# Nanobody mutants against a Thermonema STAS/SEC14 domain protein

The site on this STAS/SEC14 domain-containing protein from Thermonema poses a mixed chemical problem. Leucines and a phenylalanine lie where a strand meets a helix, flanked by acidic side chains and a lysine. A binder has to cover the hydrophobic part while finding partners for the polar groups around it.

Target sequence: MSAEILLNSDVARIEYLPQDSFLKLTLIGNLDKEDYQSTWNFLLDCITEKQPKKILVDQRPMTKASIESRAWLLVKWLPKFKSKVTHPTKVAVLFSKSLAVKIGGEFLVNAASKEVETAQLQVFQDENEAIHWLQE

Starting nanobody (VHH): EVQLQESGGGLVQAGGSLRLSCAASGSSISNRLVGWYRQAPGKQREVVAVISSLDRIHYVDSVKGRFTISRDNAKNTVYLQMNSLKPEDTAVYYCNVSAPGPGKPSEWGKGTLVTVSS

The predicted pose of the binder on its target:
């Protein structure tokens, strides 16, 4: 069964592989506040409706997201994610080598790990390592 | 199970409009992710527009501002209004409805051909 593409824009792509219960978000380039929030909210709808056991968030192609956007993710988005995750779920996050994105992203994942007990969240720089961990 | 029937395709000149319909039967689509996809000759099927159960909508960049997806839950039907059509929009258009629960594939319609002449 081939991937179901749920979103494909110049700043984001969401793909779902039903056989693997696997949902992938890819963030691309410079996301302004509107693109960031709409993308993450649409991801939440996909998570709710597909109920994936494995989620990969690939932020390596992303070059910029504001401090305000990352704060919004933690304060507004994460509580909604927590309420929608009803079964054990693994979330792998791939960070770009951009220093500003890496530092902010690692802080967010650590905070989210403490908040969402039904999900295991882990940071990676290598996609193969992330995929291997999701399959464990 | 849901059965999907697309209609509204046809031949239209560039700059024209068409409205595609996807009528669903067998079960309600009101709580489902629904989308329109298209496949041009020799190309892979690509997403055109998706609407979530909360009516959040995403369009591929090439159709933003020209195409509008909507649903009518009372008629169990999804629409794609296609304006300012271009020859590049020529494709077979497919309706897709998500299946609930993990590991279940979406359900697809049989497709309707849209041909845009220059």
């Amino acid at each position: 069964m081939s991937a179901e593409i749920l979103l494909n824009s110049d700043v984001a792509r969401i793909e779902y592989l039903p056989q693997d219960s696997f949902l992938k978000l890819t963030l691309i380039g410079n996301l302004d506040k509107e693109d960031y929030q709409s993308t993450w909210n649409f991801l939440l709808d996909c998570i709710t409706e597909k109920q994936p056991k494995k989620i990969l968030v690939d932020q390596r192609p992303m070059t910029k997201a504001s401090i305000e956007s990352r704060a919004w993710l933690l304060v507004k988005w994460l509580p909604k994610f927590k309420s929608k995750v009803t079964h054990p779920t693994k979330v792998a996050v791939l960070f770009s080598k951009s220093l500003a994105v890496k530092i902010g992203g690692e802080f967010l994942v650590n905070a989210a790990s403490k908040e969402v007990e039904t999900a295991q969240l882990q940071v990676f720089q290598d996609e193969n390592e992330a995929i291997h961990w999701l399959q464990e | 199970e849901v059965q999907l029937q697309e209609s509204g395709g046809g031949l239209v000149q560039a700059g024209g409009s068409l409205r595609l319909s996807c009528a669903a039967s067998g079960s309600s689509i009101s709580n489902r992710l629904v989308g329109w996809y298209r496949q041009a000759p020799g190309k892979q099927r690509e997403v055109v527009a998706v609407i979530s159960s909360l009516d959040r909508i995403h369009y591929v960049d090439s159709v933003k501002g020209r195409f509008t997806i909507s649903r009518d839950n009372a008629k169990n039907t999804v629409y794609l209004q296609m304006n300012s059509l271009k020859p590049e929009d020529t494709a077979v258009y497919y309706c897709n409805v998500s299946a609930p629960g993990p590991g279940k594939p979406s359900e697809w319609g049989k497709g309707t051909l849209v041909t845009v002449s220059s």

All structures and outcomes here are model predictions, and none comes from an experiment. Numbering is sequential along each chain and follows no antibody scheme. Mutations are always in the binder, and each mutant is compared with the parent, the best design up to that point.

In the starting model, binder V50 rests on target L6 and F42, while binder S52 and R56 engage target D45. The framework meets target I5, S9 and D10, and CDR3 reaches target E4 and K50.

## 1. P105A

P105A, in CDR3, is disfavored by the calculation. The proline packs against target M1, whereas the alanine mutant has no reliable placement. Losing the ring may cost both that contact and some loop rigidity.

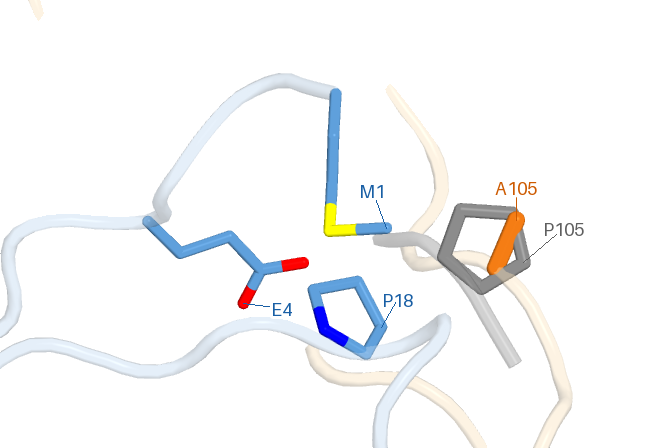
P105A near target M1, E4 and P18, with the old side chain gray, the new one orange and target residues blue. Each close-up shows one of several predicted models, with close polar atoms joined by dashes; a bond that most other predictions lack is treated as absent in the text.

## 2. K104F

The CDR3 mutant K104F comes out behind in the prediction. The lysine only grazes target P18, and with phenylalanine the binding mode becomes uncertain. So faint a contact does not explain the result.

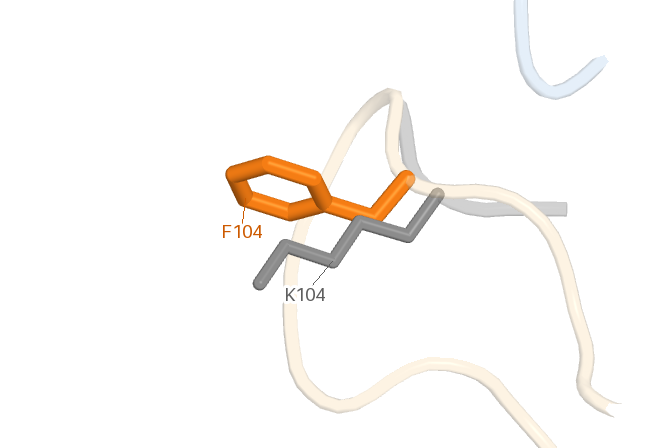
K104F, with no target residue near enough to draw.

## 3. P100W

The calculation strongly disfavors P100W in CDR3. The proline just brushes target E49, and the mutant cannot be placed with confidence. A large indole may be a poor neighbor for this charged stretch of helix.

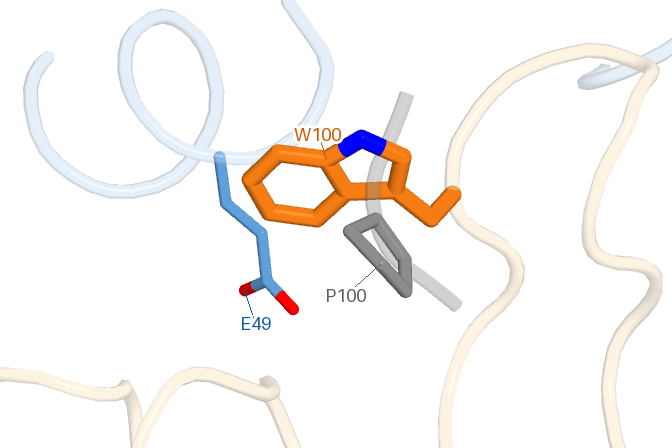
P100W beside target E49.

## 4. R56F

R56F, in CDR2, falls far behind in the prediction. The arginine lies along target N41, F42 and D45 and forms a salt bridge with D45. Phenylalanine cannot pair with a carboxylate, which probably explains why no dependable pose remains.

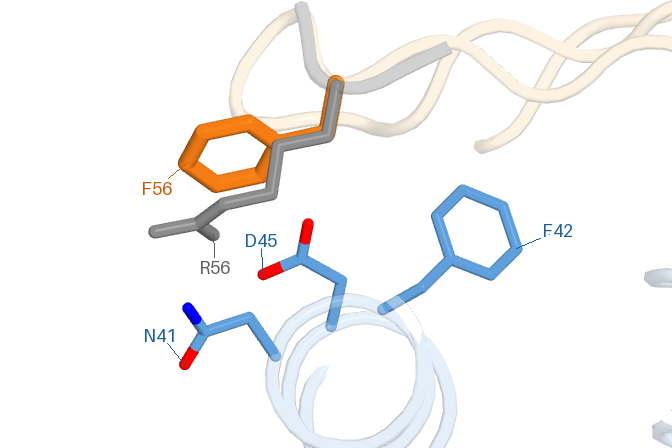
R56F overlaid on the parent's pose, with target N41, F42 and D45.

## 5. L33K

In CDR1, L33K is heavily disfavored. The leucine packs on target E49 and hydrogen-bonds to it through its backbone. Lysine might seem a natural partner for glutamate, yet the model settles on no clear complex. The position also lies near target L6 and F42, where a charge could be costly to bury.

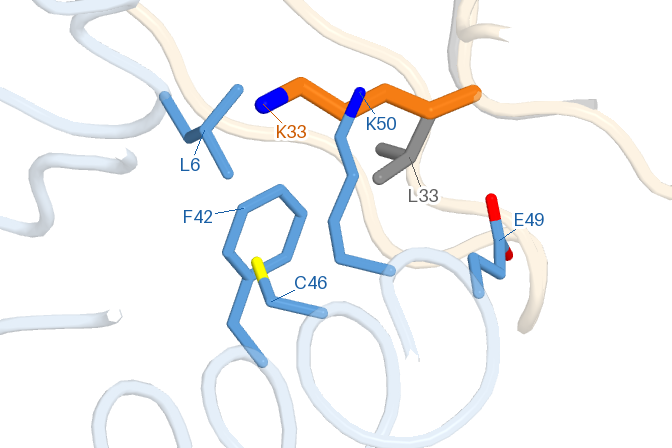
L33K overlaid on the parent's pose, with target L6, F42 and E49.

## 6. V50Y and K104V

Together, V50Y in CDR2 and K104V in CDR3 come out far behind. The valine at 50 sits on target L6 and F42, the lysine hardly reaches target P18, and the mutant's placement is unreliable. Tyrosine may crowd the hydrophobic patch, but the two effects cannot be separated.

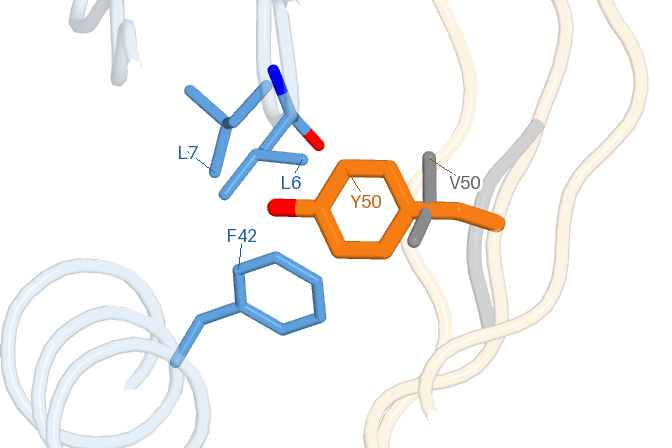
V50Y overlaid on the parent's pose, with target L6, L7 and F42.

## 7. V50M

V50M is favored by the calculation and becomes the parent. Methionine keeps the contact with target L6, though not with F42. Binder L33 now also reaches L6, and binder S98 packs on target E49. In exchange, binder S53 loses a hydrogen bond to E49, and binder R56 leaves F42 and nears the like-charged target K80. A flexible, unbranched side chain may let the hydrophobic surfaces settle together better.

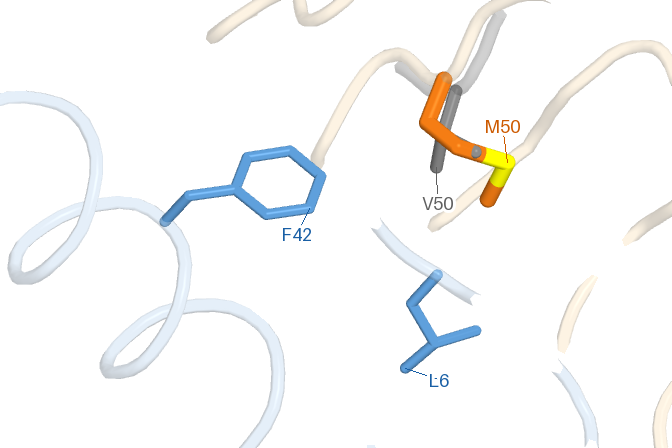
V50M against target L6 and F42.

## 8. G103L

The prediction puts G103L, in CDR3, far behind the parent. The glycine backbone hydrogen-bonds to target Y16, while the leucine mutant finds no convincing pose. The loop may need glycine's backbone freedom or lack room for a side chain.

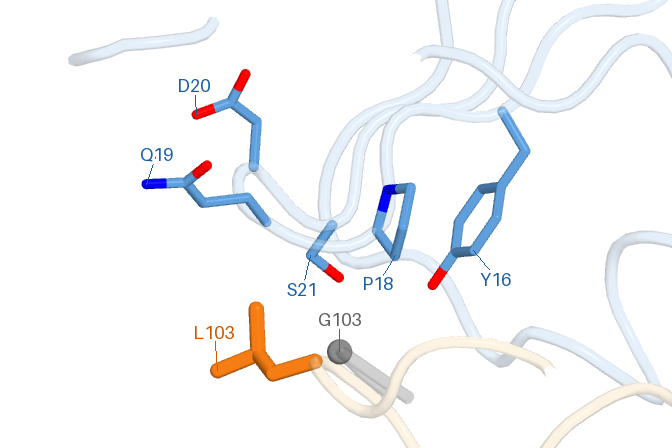
G103L near target Y16, P18 and S21.

## 9. A99S

A99S, also in CDR3, comes out ahead and is carried forward. Alanine barely reaches target E49 and K50, whereas serine makes backbone hydrogen bonds to target E4 and K50 and packs on P18. Binder S98 trades its packing on E49 for a hydrogen bond to E4, and binder L33 gains a backbone bond to E49. Binder G101 and G103 lose their bonds to target E49 and Y16, respectively. Since serine's new bonds use its backbone, the benefit probably involves a reseating of the loop.

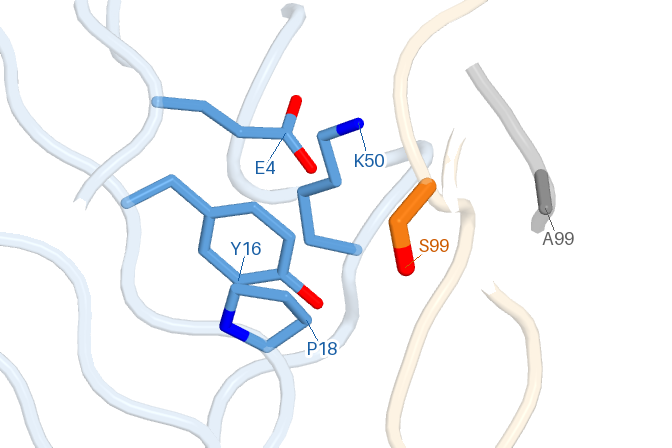
A99S with target E4, P18 and K50, the old binder overlaid on the mutant's pose.

## 10. S106Y

The calculation strongly disfavors S106Y in CDR3. In this parent the serine only skims target E4, yet tyrosine leaves the complex poorly defined. That contact explains little, though the ring might disturb neighboring loop residues.

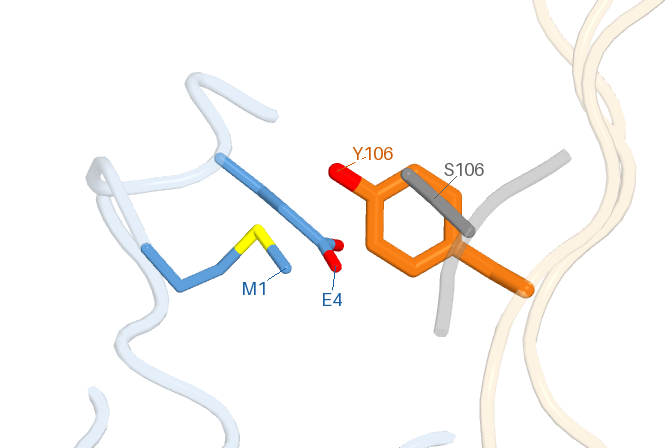
S106Y near target M1 and E4.

## 11. R56Y and H58Y

The CDR2 pair R56Y and H58Y lands far behind in the prediction. The arginine packs on target N41 and is salt-bridged to D45, and the histidine packs on target L7. With both replaced, no trustworthy pose emerges. Loss of the salt bridge would fit the R56F result, but H58Y may contribute too.

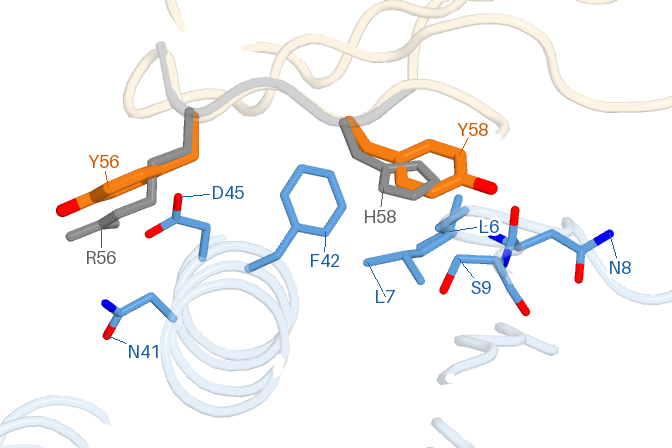
R56Y and H58Y overlaid on the parent's pose, with target L7, N41 and D45.

## 12. P100E

P100E is strongly disfavored by the calculation. Proline lightly touches target Y16, E49 and K50, while glutamate holds no steady contact. Binder R32 loses a salt bridge to E49, binder L54 its packing on target D45, and binder S98 its bond to target E4. New contacts from binder S53, H58 and P102 to target E49, F42 and Q51, respectively, do not compensate. Repulsion from E49 is a plausible cause.

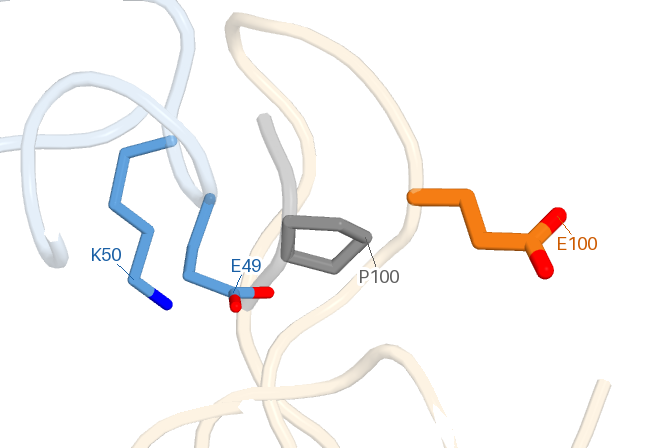
P100E beside target E49 and K50.

## 13. P100R and P102D

The CDR3 pair P100R and P102D comes out ahead, and both mutations pass into the parent. Each proline only grazes the target. R100 now packs on target E49, while D102, no longer brushing target Y16, P18 and S21, makes no lasting contact. Binder G101 regains its backbone-to-backbone bond with E49. Binder S99 adds a hydrogen bond to target E4 but leaves P18, and the salt bridge from binder R32 to E49 is lost. A positive side chain may suit this acidic spot, although neither mutation is tested alone.

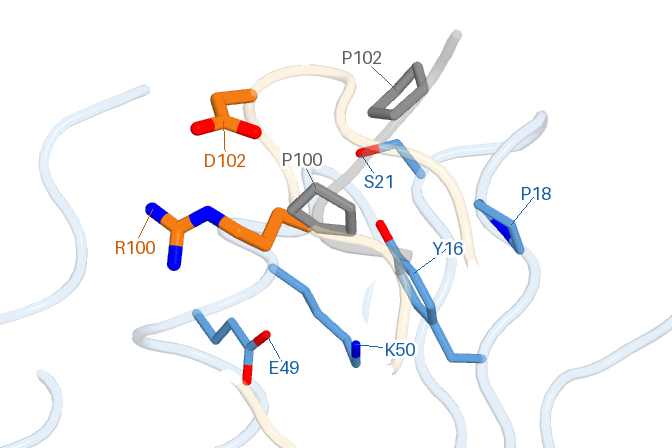
P100R and P102D with target Y16, P18, S21, E49 and K50.

## 14. G101L

In the prediction, the CDR3 mutant G101L trails by a wide margin. Leucine packs on target Q51 in place of glycine's backbone bond to E49. Binder M50, which in this parent touches target F42 as well as L6, loses F42. Glycine may allow a close approach to the helix that a side chain obstructs.

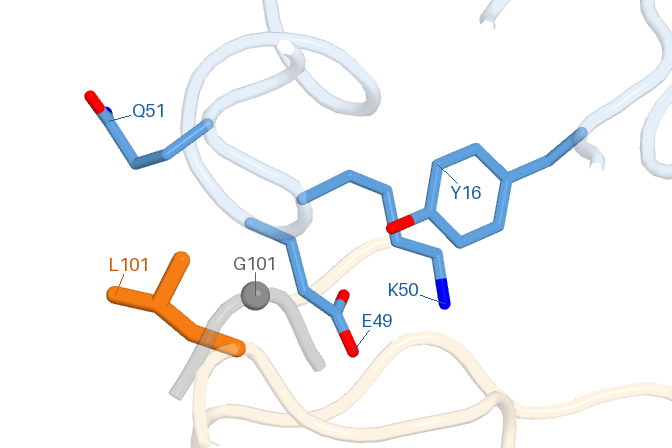
G101L near target E49, K50 and Q51.

## 15. L33M

L33M is disfavored by the calculation. Methionine keeps leucine's packing on target L6 and F42 and its backbone bond to E49, and it adds target C46. However, binder M50 loses F42 and binder G101 loses its bond to E49. The longer side chain seems to gain its contact at the expense of the surrounding fit.

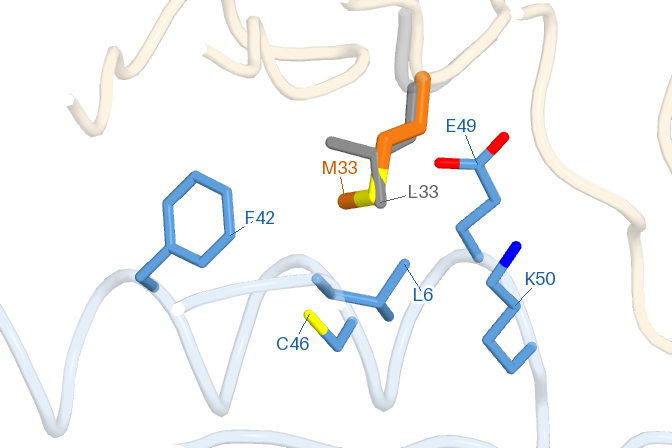
L33M among target L6, F42, C46 and E49.

## 16. R56N

R56N comes out far behind in the prediction. The packing on target N41 and D45 and the salt bridge disappear, and the nanobody adopts a different pose, with asparagine packing on target L6 and bonding to its backbone. As with the aromatic replacements, the charge is gone, which suggests that the pairing with D45 helps orient the binder.

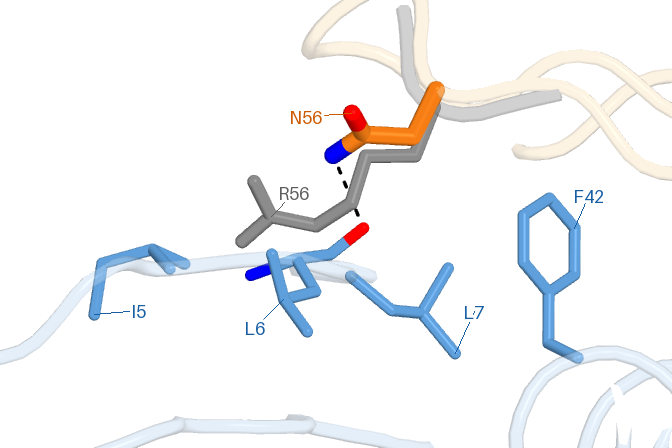
R56N with target I5, L6, L7 and F42, the old binder overlaid on the mutant's pose.

## 17. M50F

The calculation heavily disfavors M50F. Methionine packs on target L6 and F42, but the phenylalanine mutant has no well-defined placement. As the earlier mutant containing V50Y also suggests, a rigid ring may not fit here.

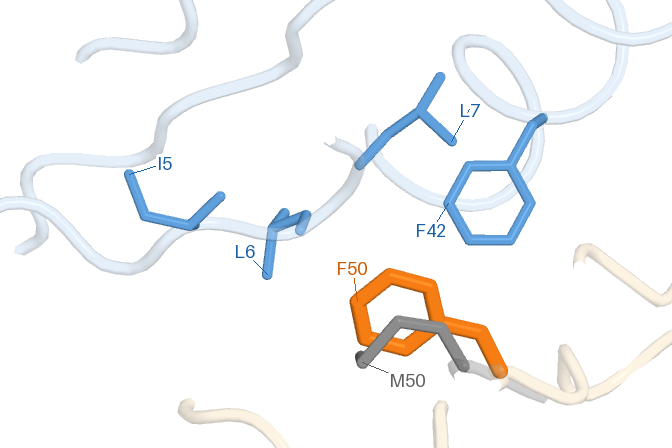
M50F near target L6, L7 and F42.

## 18. L33Y and R100K

L33Y combined with R100K falls far behind the parent. Leucine covers target L6 and F42 and bonds to E49, arginine packs on E49, and the double mutant yields no credible pose. Lysine preserves the charge, so tyrosine's bulk is the likelier cause, but this is not isolated.

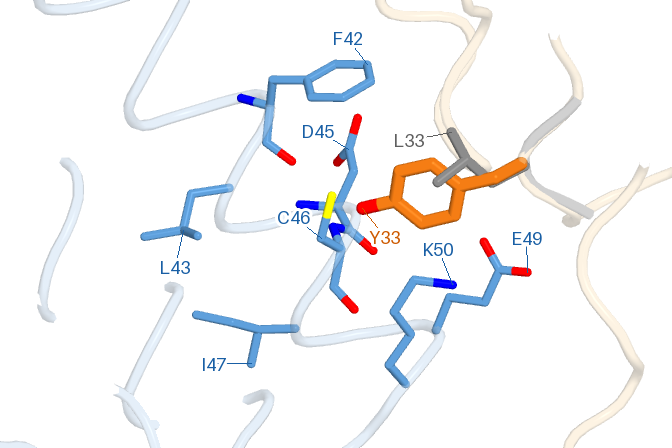
L33Y overlaid on the parent's pose, with target F42, C46 and E49.

## What the target wants from a binder

The best design is mutant 13, carrying V50M, A99S, P100R and P102D. It comes out far ahead of the start in the prediction, and its interface is modelled with confidence.

Final sequence: EVQLQESGGGLVQAGGSLRLSCAASGSSISNRLVGWYRQAPGKQREVVAMISSLDRIHYVDSVKGRFTISRDNAKNTVYLQMNSLKPEDTAVYYCNVSSRGDGKPSEWGKGTLVTVSS

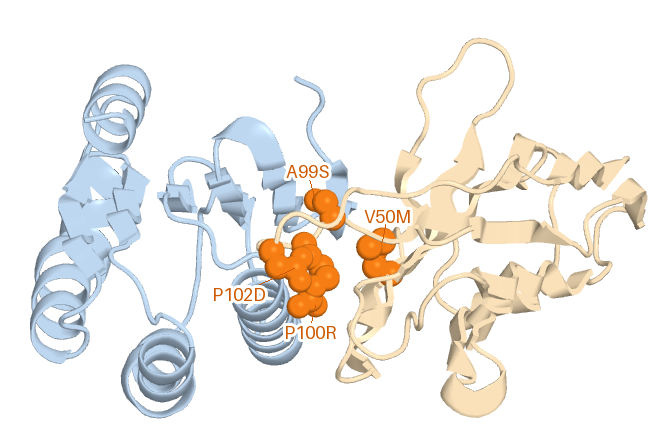
The final complex, with the target pale blue, the binder pale orange and side chains that differ from the start as orange spheres.

The predictions favor medium-sized, nonaromatic hydrophobic side chains over target L6 and F42, namely leucine at binder position 33 and methionine at 50. They favor arginine at binder 56, paired with target D45 and flanked by binder S52 and L54.

In CDR3, they favor small polar residues, S98 and S99, that hydrogen-bond to target E4 and K50. Arginine at 100, favored together with D102, lies against target E49, and glycine at 101 bonds to that residue's backbone. Along the target's N-terminal stretch, binder Y37, H58 and D61 bond to the backbones of target I5, N8 and D10, respectively, though none is varied alone.

The predictions argue against rings at 50, lysine or methionine at 33, neutral replacements at 56, and glutamate or tryptophan at 100. They also disfavor bulky replacements at 101, 103, 104 and 106, and alanine in place of P105. Even CDR3 positions that hardly touch the target can be poor places to add bulk.